# Substitutions in a minibinder against a DUF6966 protein

The target was a DUF6966 domain-containing protein from Cnuibacter physcomitrellae: METAQEFAETCRVLSQHLAENGRADWAATFERLADRAEEADGPDRVREVASDALALYGGMGSFADLVLLASSSGSREPDERLDRLRSALHRSAVALR

The starting design was a minibinder of 71 residues: MRELFAKILRKLIEYFRRNEPGDYKRVRRNFEKILRYLDEVDDISEEDLLYYRRRVYRRYGKYVREVLKDL

The site comprised a target loop, which offered Met60, Val67, Leu69 and exposed backbone, and helical stretches bearing the charged Asp65, Arg76, Asp79, Glu80, Asp83 and Arg86. Binder Phe16, Val27 and Tyr60 gathered around target Met60, the binder's second helix followed the loop, and its third helix met the charges. All structures and effects on binding here are estimates from a structure prediction model, and none was measured.

## Round 1: D23E/N30Q

D23E/N30Q, which lengthened two side chains in the second helix, ranked worse than the starting design. Binder Glu23 added a hydrogen bond to the backbone of target Met60. Binder Gln30 reached target Leu66 and the Val67 backbone, which the shorter asparagine had only brushed. These gains did not explain the setback, and the starting design was retained.

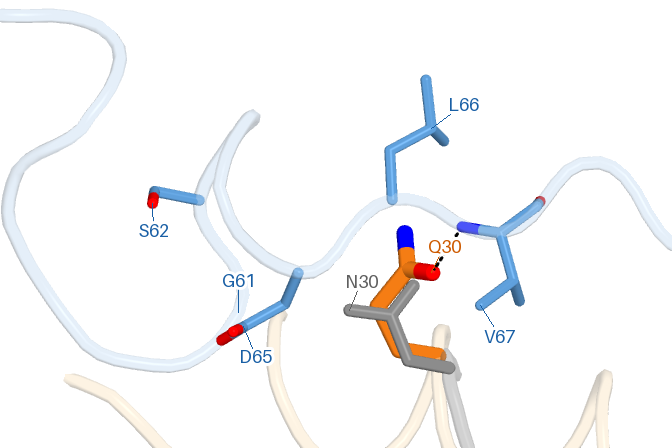
N30Q is shown with the old side chain gray, the new one orange, and target residues including Asp65, Leu66 and Val67 blue. Only one of the repeated predictions is pictured each time, with dashes for its possible hydrogen bonds; the text counts only contacts that most of the models share.

## Round 2: E47K/Y51F/G61R

E47K/Y51F/G61R, all in the third helix, was predicted to strengthen binding and became the best design so far. Binder Phe51 still lay against target Arg76, Asp79 and Glu80 but lacked the tyrosine's hydrogen bonds. Binder position 47 gave up its salt bridge to target Arg76, and position 61 remained without a lasting contact. Burying a hydroxyl may have cost more in lost hydration than its bonds repaid, although no substitution was isolated.

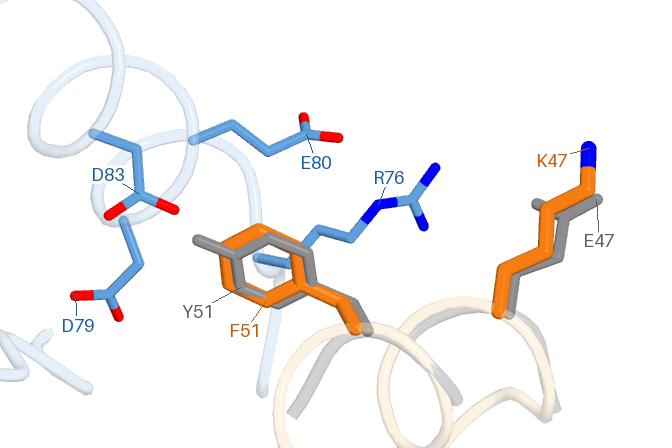
Y51F and E47K appear beside target Arg76, Asp79, Glu80 and Asp83.

## Round 3: F51Y/Y60R

F51Y/Y60R scored below the best design so far and was discarded. Binder Tyr51 recovered its hydrogen bonds. Binder Arg60 formed a salt bridge with target Asp65, but the former ring's packing on Met60 and Asp65 and its bond to the Gly61 backbone disappeared. An exposed ion pair may have been poor compensation for aromatic cover over a methionine.

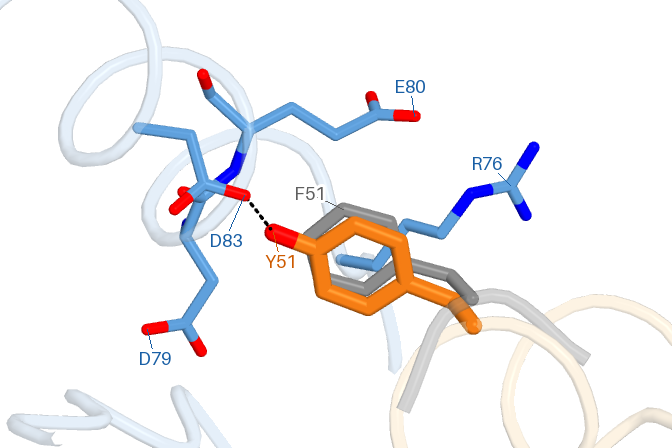
F51Y is drawn with target Arg76, Asp79, Glu80 and Asp83.

## Round 4: E20Y/N30Q/I44V

E20Y/N30Q/I44V came out behind in the prediction and was dropped. Binder loop positions 20 and 44 had no consistent target contact before or after. Binder Gln30 exchanged the asparagine's hold on target Gly61 and Asp65 for contacts with Leu66 and the Val67 backbone, a trade that revealed no obvious penalty.

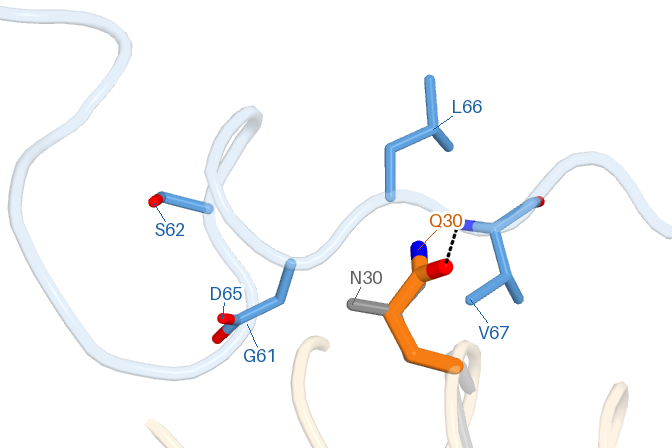
N30Q is shown near target Gly61, Asp65, Leu66 and Val67.

## Round 5: N30P/F51Y/Y63T

N30P/F51Y/Y63T was expected to reduce affinity greatly and was not kept. Binder Pro30 lost the hydrogen bond to target Gly61, and binder Thr63 no longer reached target Met60, while the restored hydroxyl at position 51 bonded to target Asp79 and Asp83. Proline lacks a backbone amide hydrogen, so it may also have disturbed the second helix.

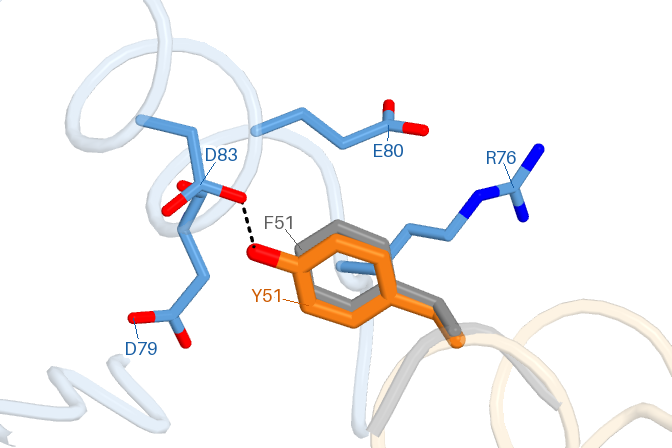
F51Y appears among target Arg76, Asp79, Glu80 and Asp83.

## Round 6: D23N/R26L

With D23N/R26L the design ranked worse, so neither substitution stayed. Binder Asn23 touched target Met60 as the aspartate had. Binder Leu26 also rested on that methionine, but could not reproduce the arginine's hydrogen bond to its backbone and lost contact with target Gly61. This exposed stretch of backbone may prefer a long hydrogen-bond donor.

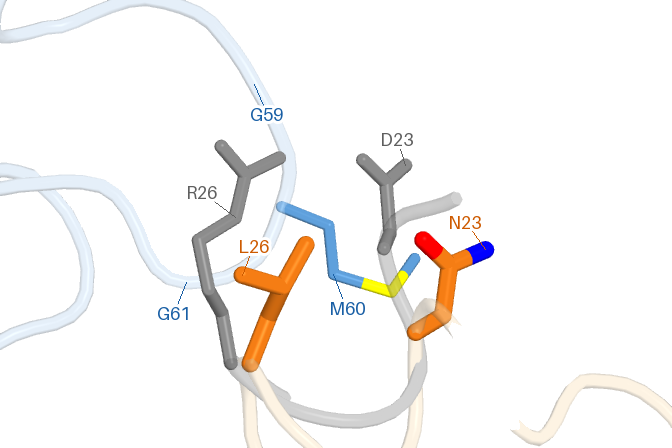
R26L and D23N are drawn with target Gly59, Met60 and Gly61.

## Round 7: K33D/R55Q

K33D/R55Q scored far below the best design so far and was set aside. Despite the nearby positive charge of target Arg23, binder Lys33 had lain across target Val67 and Leu69 and bonded to the Leu68 backbone. The short aspartate removed the repulsion but forfeited those contacts. Binder Gln55 lost the arginine's salt bridge to target Asp83 and its bond to the Leu66 backbone, so either substitution could have contributed.

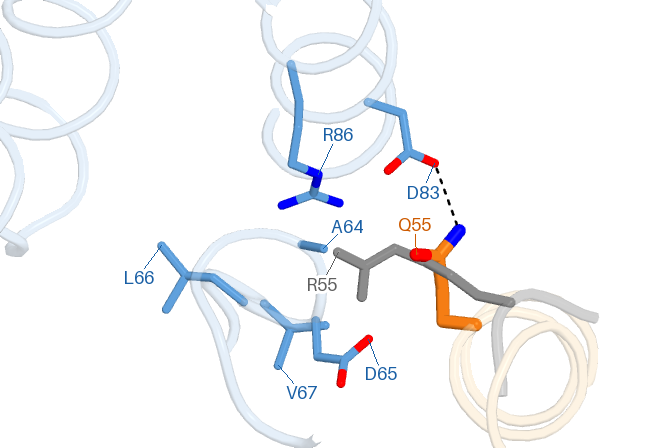
R55Q is shown with target Leu66, Asp83 and Arg86.

## Round 8: K33Y/F51K

K33Y/F51K was predicted to weaken binding sharply and was abandoned. The binder could not be placed reliably, leaving its new contacts unknown. A rigid ring may have fitted poorly where binder Lys33 had met the target loop, and a lysine at position 51 would have replaced aromatic packing with a positive charge near target Arg76.

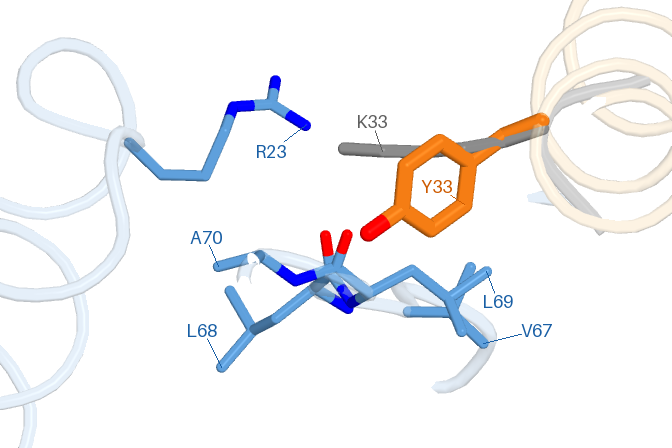
K33Y is overlaid on the earlier design's pose beside target Arg23, Val67, Leu68 and Leu69.

## Round 9: N30L/R59Q

N30L/R59Q ranked far worse and was not adopted. No dependable binding arrangement emerged. Binder Asn30 and Arg59 had bonded to the backbones of target Gly61 and Gly59, respectively, and the arginine had paired with target Asp65. A leucine side chain cannot form hydrogen bonds and glutamine has no charge, so both attachments were plausibly compromised.

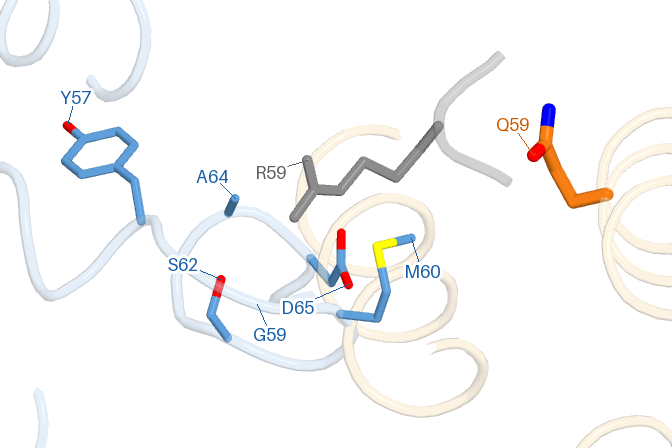
R59Q is superimposed on the earlier design's pose with target Gly59, Met60 and Asp65.

## Round 10: R26H/R55K

The pair R26H/R55K was expected to reduce affinity and was rejected. Binder His26 still touched target Gly61, and binder Lys55 preserved the salt bridge to target Asp83. However, the arginines' hydrogen bonds to the target backbone at Met60 and Leu66 were both gone, perhaps because the replacements had less reach.

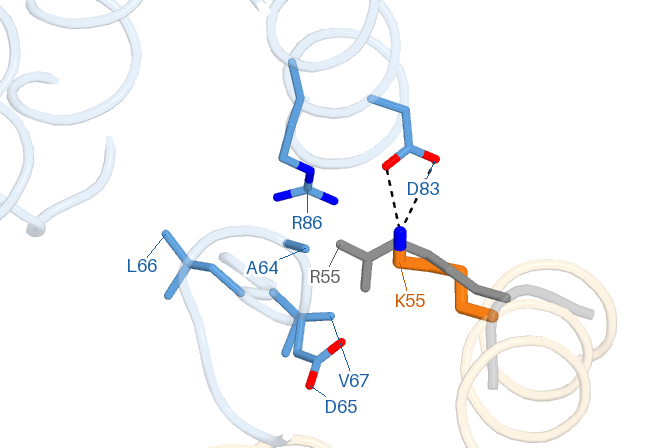
R55K appears alongside target Leu66, Asp83 and Arg86.

## Round 11: D48A/R59Y

D48A/R59Y came out far behind in the prediction and went no further. Binder Ala48 scarcely reached target Arg76, the aspartate's former partner. Binder Tyr59 leaned on target Ala64 and Asp65, without the arginine's charge or its bond to target Gly59. The third helix thus lost salt bridges at two separate points, a likely source of the decline.

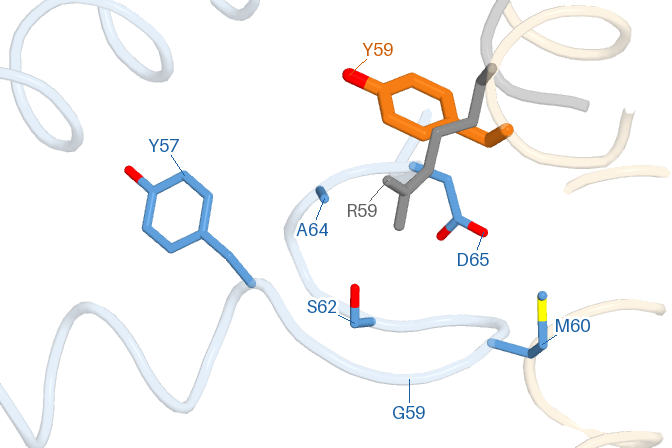
R59Y is drawn with target Gly59, Met60, Ala64 and Asp65.

## Round 12: F16W/K47R

F16W/K47R scored below the best design so far, which stayed unchanged. In the first helix, binder Trp16 contacted target Met60 as the phenylalanine had, but binder Asp23 lost its own contact there, suggesting crowding by the larger ring. Binder Arg47 also brought positive charge close to target Arg76, which the lysine had only grazed.

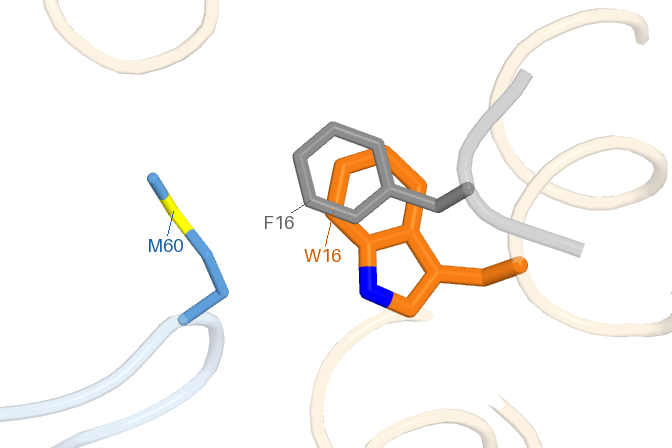
F16W is shown next to target Met60.

## Round 13: D23S/R55Q/R59V

D23S/R55Q/R59V was predicted to weaken binding severely and was discarded. The binder's placement was too uncertain to assign contacts. The replaced arginines had paired with target Asp83 and Asp65, and binder Asp23 had touched target Met60. Losing the charge at binder position 59 had again accompanied a large decline, although always with other substitutions.

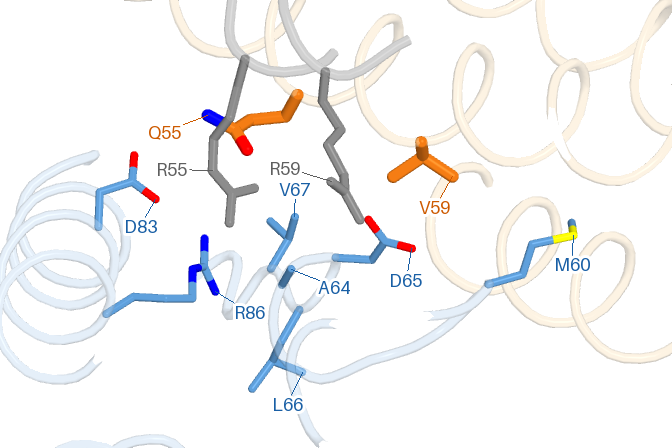
R55Q and R59V appear with target Met60, Asp65, Leu66 and Asp83.

## Round 14: D23E/N30Q

D23E/N30Q, now applied to the round 2 design, again ranked worse and was dropped. Binder Glu23 bonded to the backbone of target Met60, while binder Gln30 left target Gly61 and Asp65 for Leu66. Binder Lys33 gained a bond to target Val67, but binder Ile34 lost touch with target Leu69. These mixed changes gave no clear explanation.

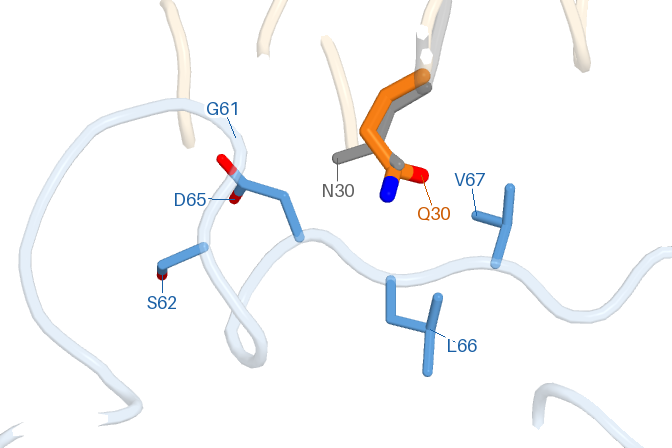
N30Q is drawn beside target Gly61, Asp65, Leu66 and Val67.

## Round 15: I13L/R55L

I13L/R55L was expected to enhance affinity, and both substitutions were carried forward. Binder position 13, in the first helix, made no persistent target contact in either form. Binder Leu55 surrendered the arginine's bonds to target Asp83 and Leu66, but also removed a positive charge near target Arg86. Meanwhile, binder Asn30 shifted its hydrogen bonding from target Gly61 to the Asp65 and Val67 backbones. Reduced repulsion, a better seated loop or improved packing within the binder could each have helped.

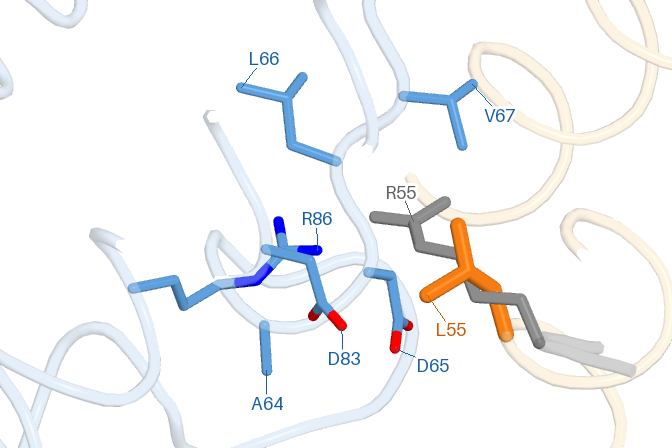
R55L is shown among target Leu66, Val67, Asp83 and Arg86.

## Round 16: E20Y/N30Q

E20Y/N30Q came out ahead in the prediction and became the best design so far. Binder Tyr20 joined the cluster around target Met60, where the glutamate had made no regular contact. Binder Gln30 fitted against target Asp65 and Leu66 and kept the Val67 backbone bond, while binder Leu55 settled against target Asp83. The same pair had fared worse in round 4, so its value apparently depended on having I13L/R55L, on omitting I44V, or on both.

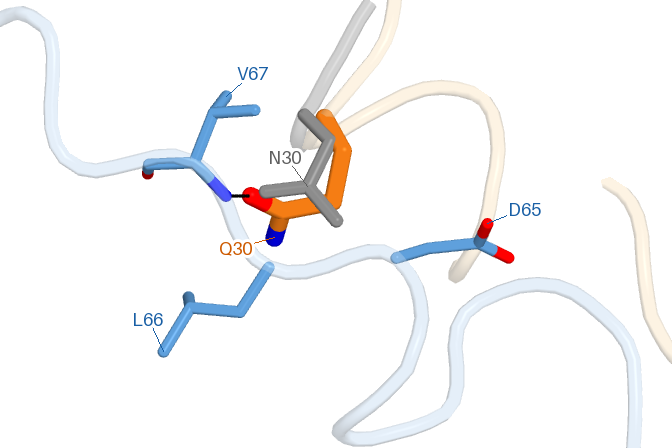
N30Q appears with target Asp65, Leu66 and Val67.

## Round 17: R59K/Y63D

R59K/Y63D scored below the best design so far and was not retained. Binder Lys59 preserved the links to target Asp65 and Gly59 and added a hydrogen bond to Ser62. Binder Asp63 lost the tyrosine's packing against target Met60, which seemed the likelier cause, though the two substitutions were not separated.

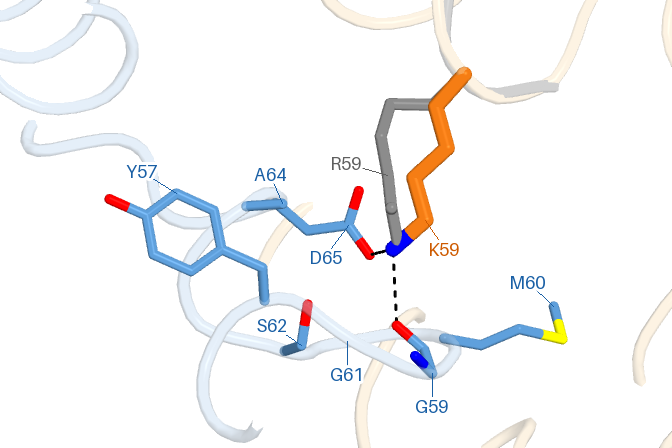
R59K is drawn near target Gly59, Ser62, Ala64 and Asp65.

## The design with I13L/E20Y/N30Q/E47K/Y51F/R55L/G61R

The round 16 design was the best overall and ranked far better than the start, with a confidently predicted interface.

Its sequence was: MRELFAKILRKLLEYFRRNYPGDYKRVRRQFEKILRYLDEVDDISEKDLLFYRRLVYRRYRKYVREVLKDL

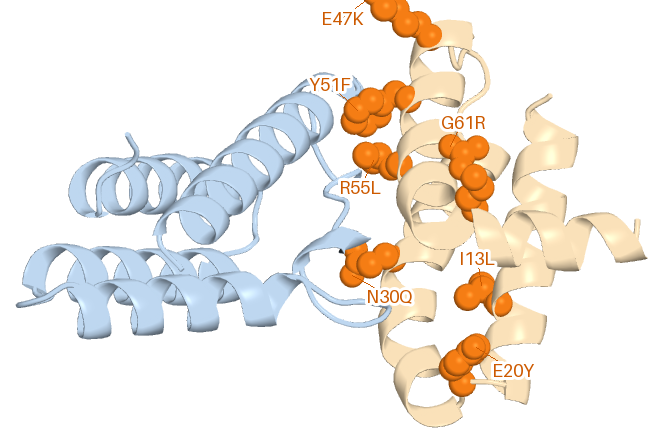
The whole final complex is shown with the target pale blue, the binder pale orange and side chains that differ from the start as orange spheres.

## What the predictions favored

The predictions favored enclosing target Met60 with aromatic and nonpolar side chains, supplied by binder Phe16, Tyr20, Val27, Tyr60 and Tyr63. Along the target's exposed backbone, the best design placed long hydrogen-bond donors, Arg26, Gln30 and Lys33, although the glutamine accompanied a gain in only one setting. Binder Ile34, Tyr37 and Tyr52 covered target Leu69.

On the third helix, the preferred pattern was a positive residue at 59 for target Asp65, an acidic one at 48 for target Arg76, and phenylalanine at 51. Leucine was accommodated at 55, with binder Arg58 pairing with target Asp83 in the final complex. Even this charged surface accepted nonpolar side chains, and extra hydrogen bonds did not reliably improve predicted binding.

The changes to avoid were those that accompanied the largest predicted losses, notably a neutral residue at binder position 59, aspartate or tyrosine at 33, proline or leucine at 30, and lysine at 51. Variants that removed a ring from around target Met60 also fell behind. Because every round combined substitutions, each of these preferences remained an inference.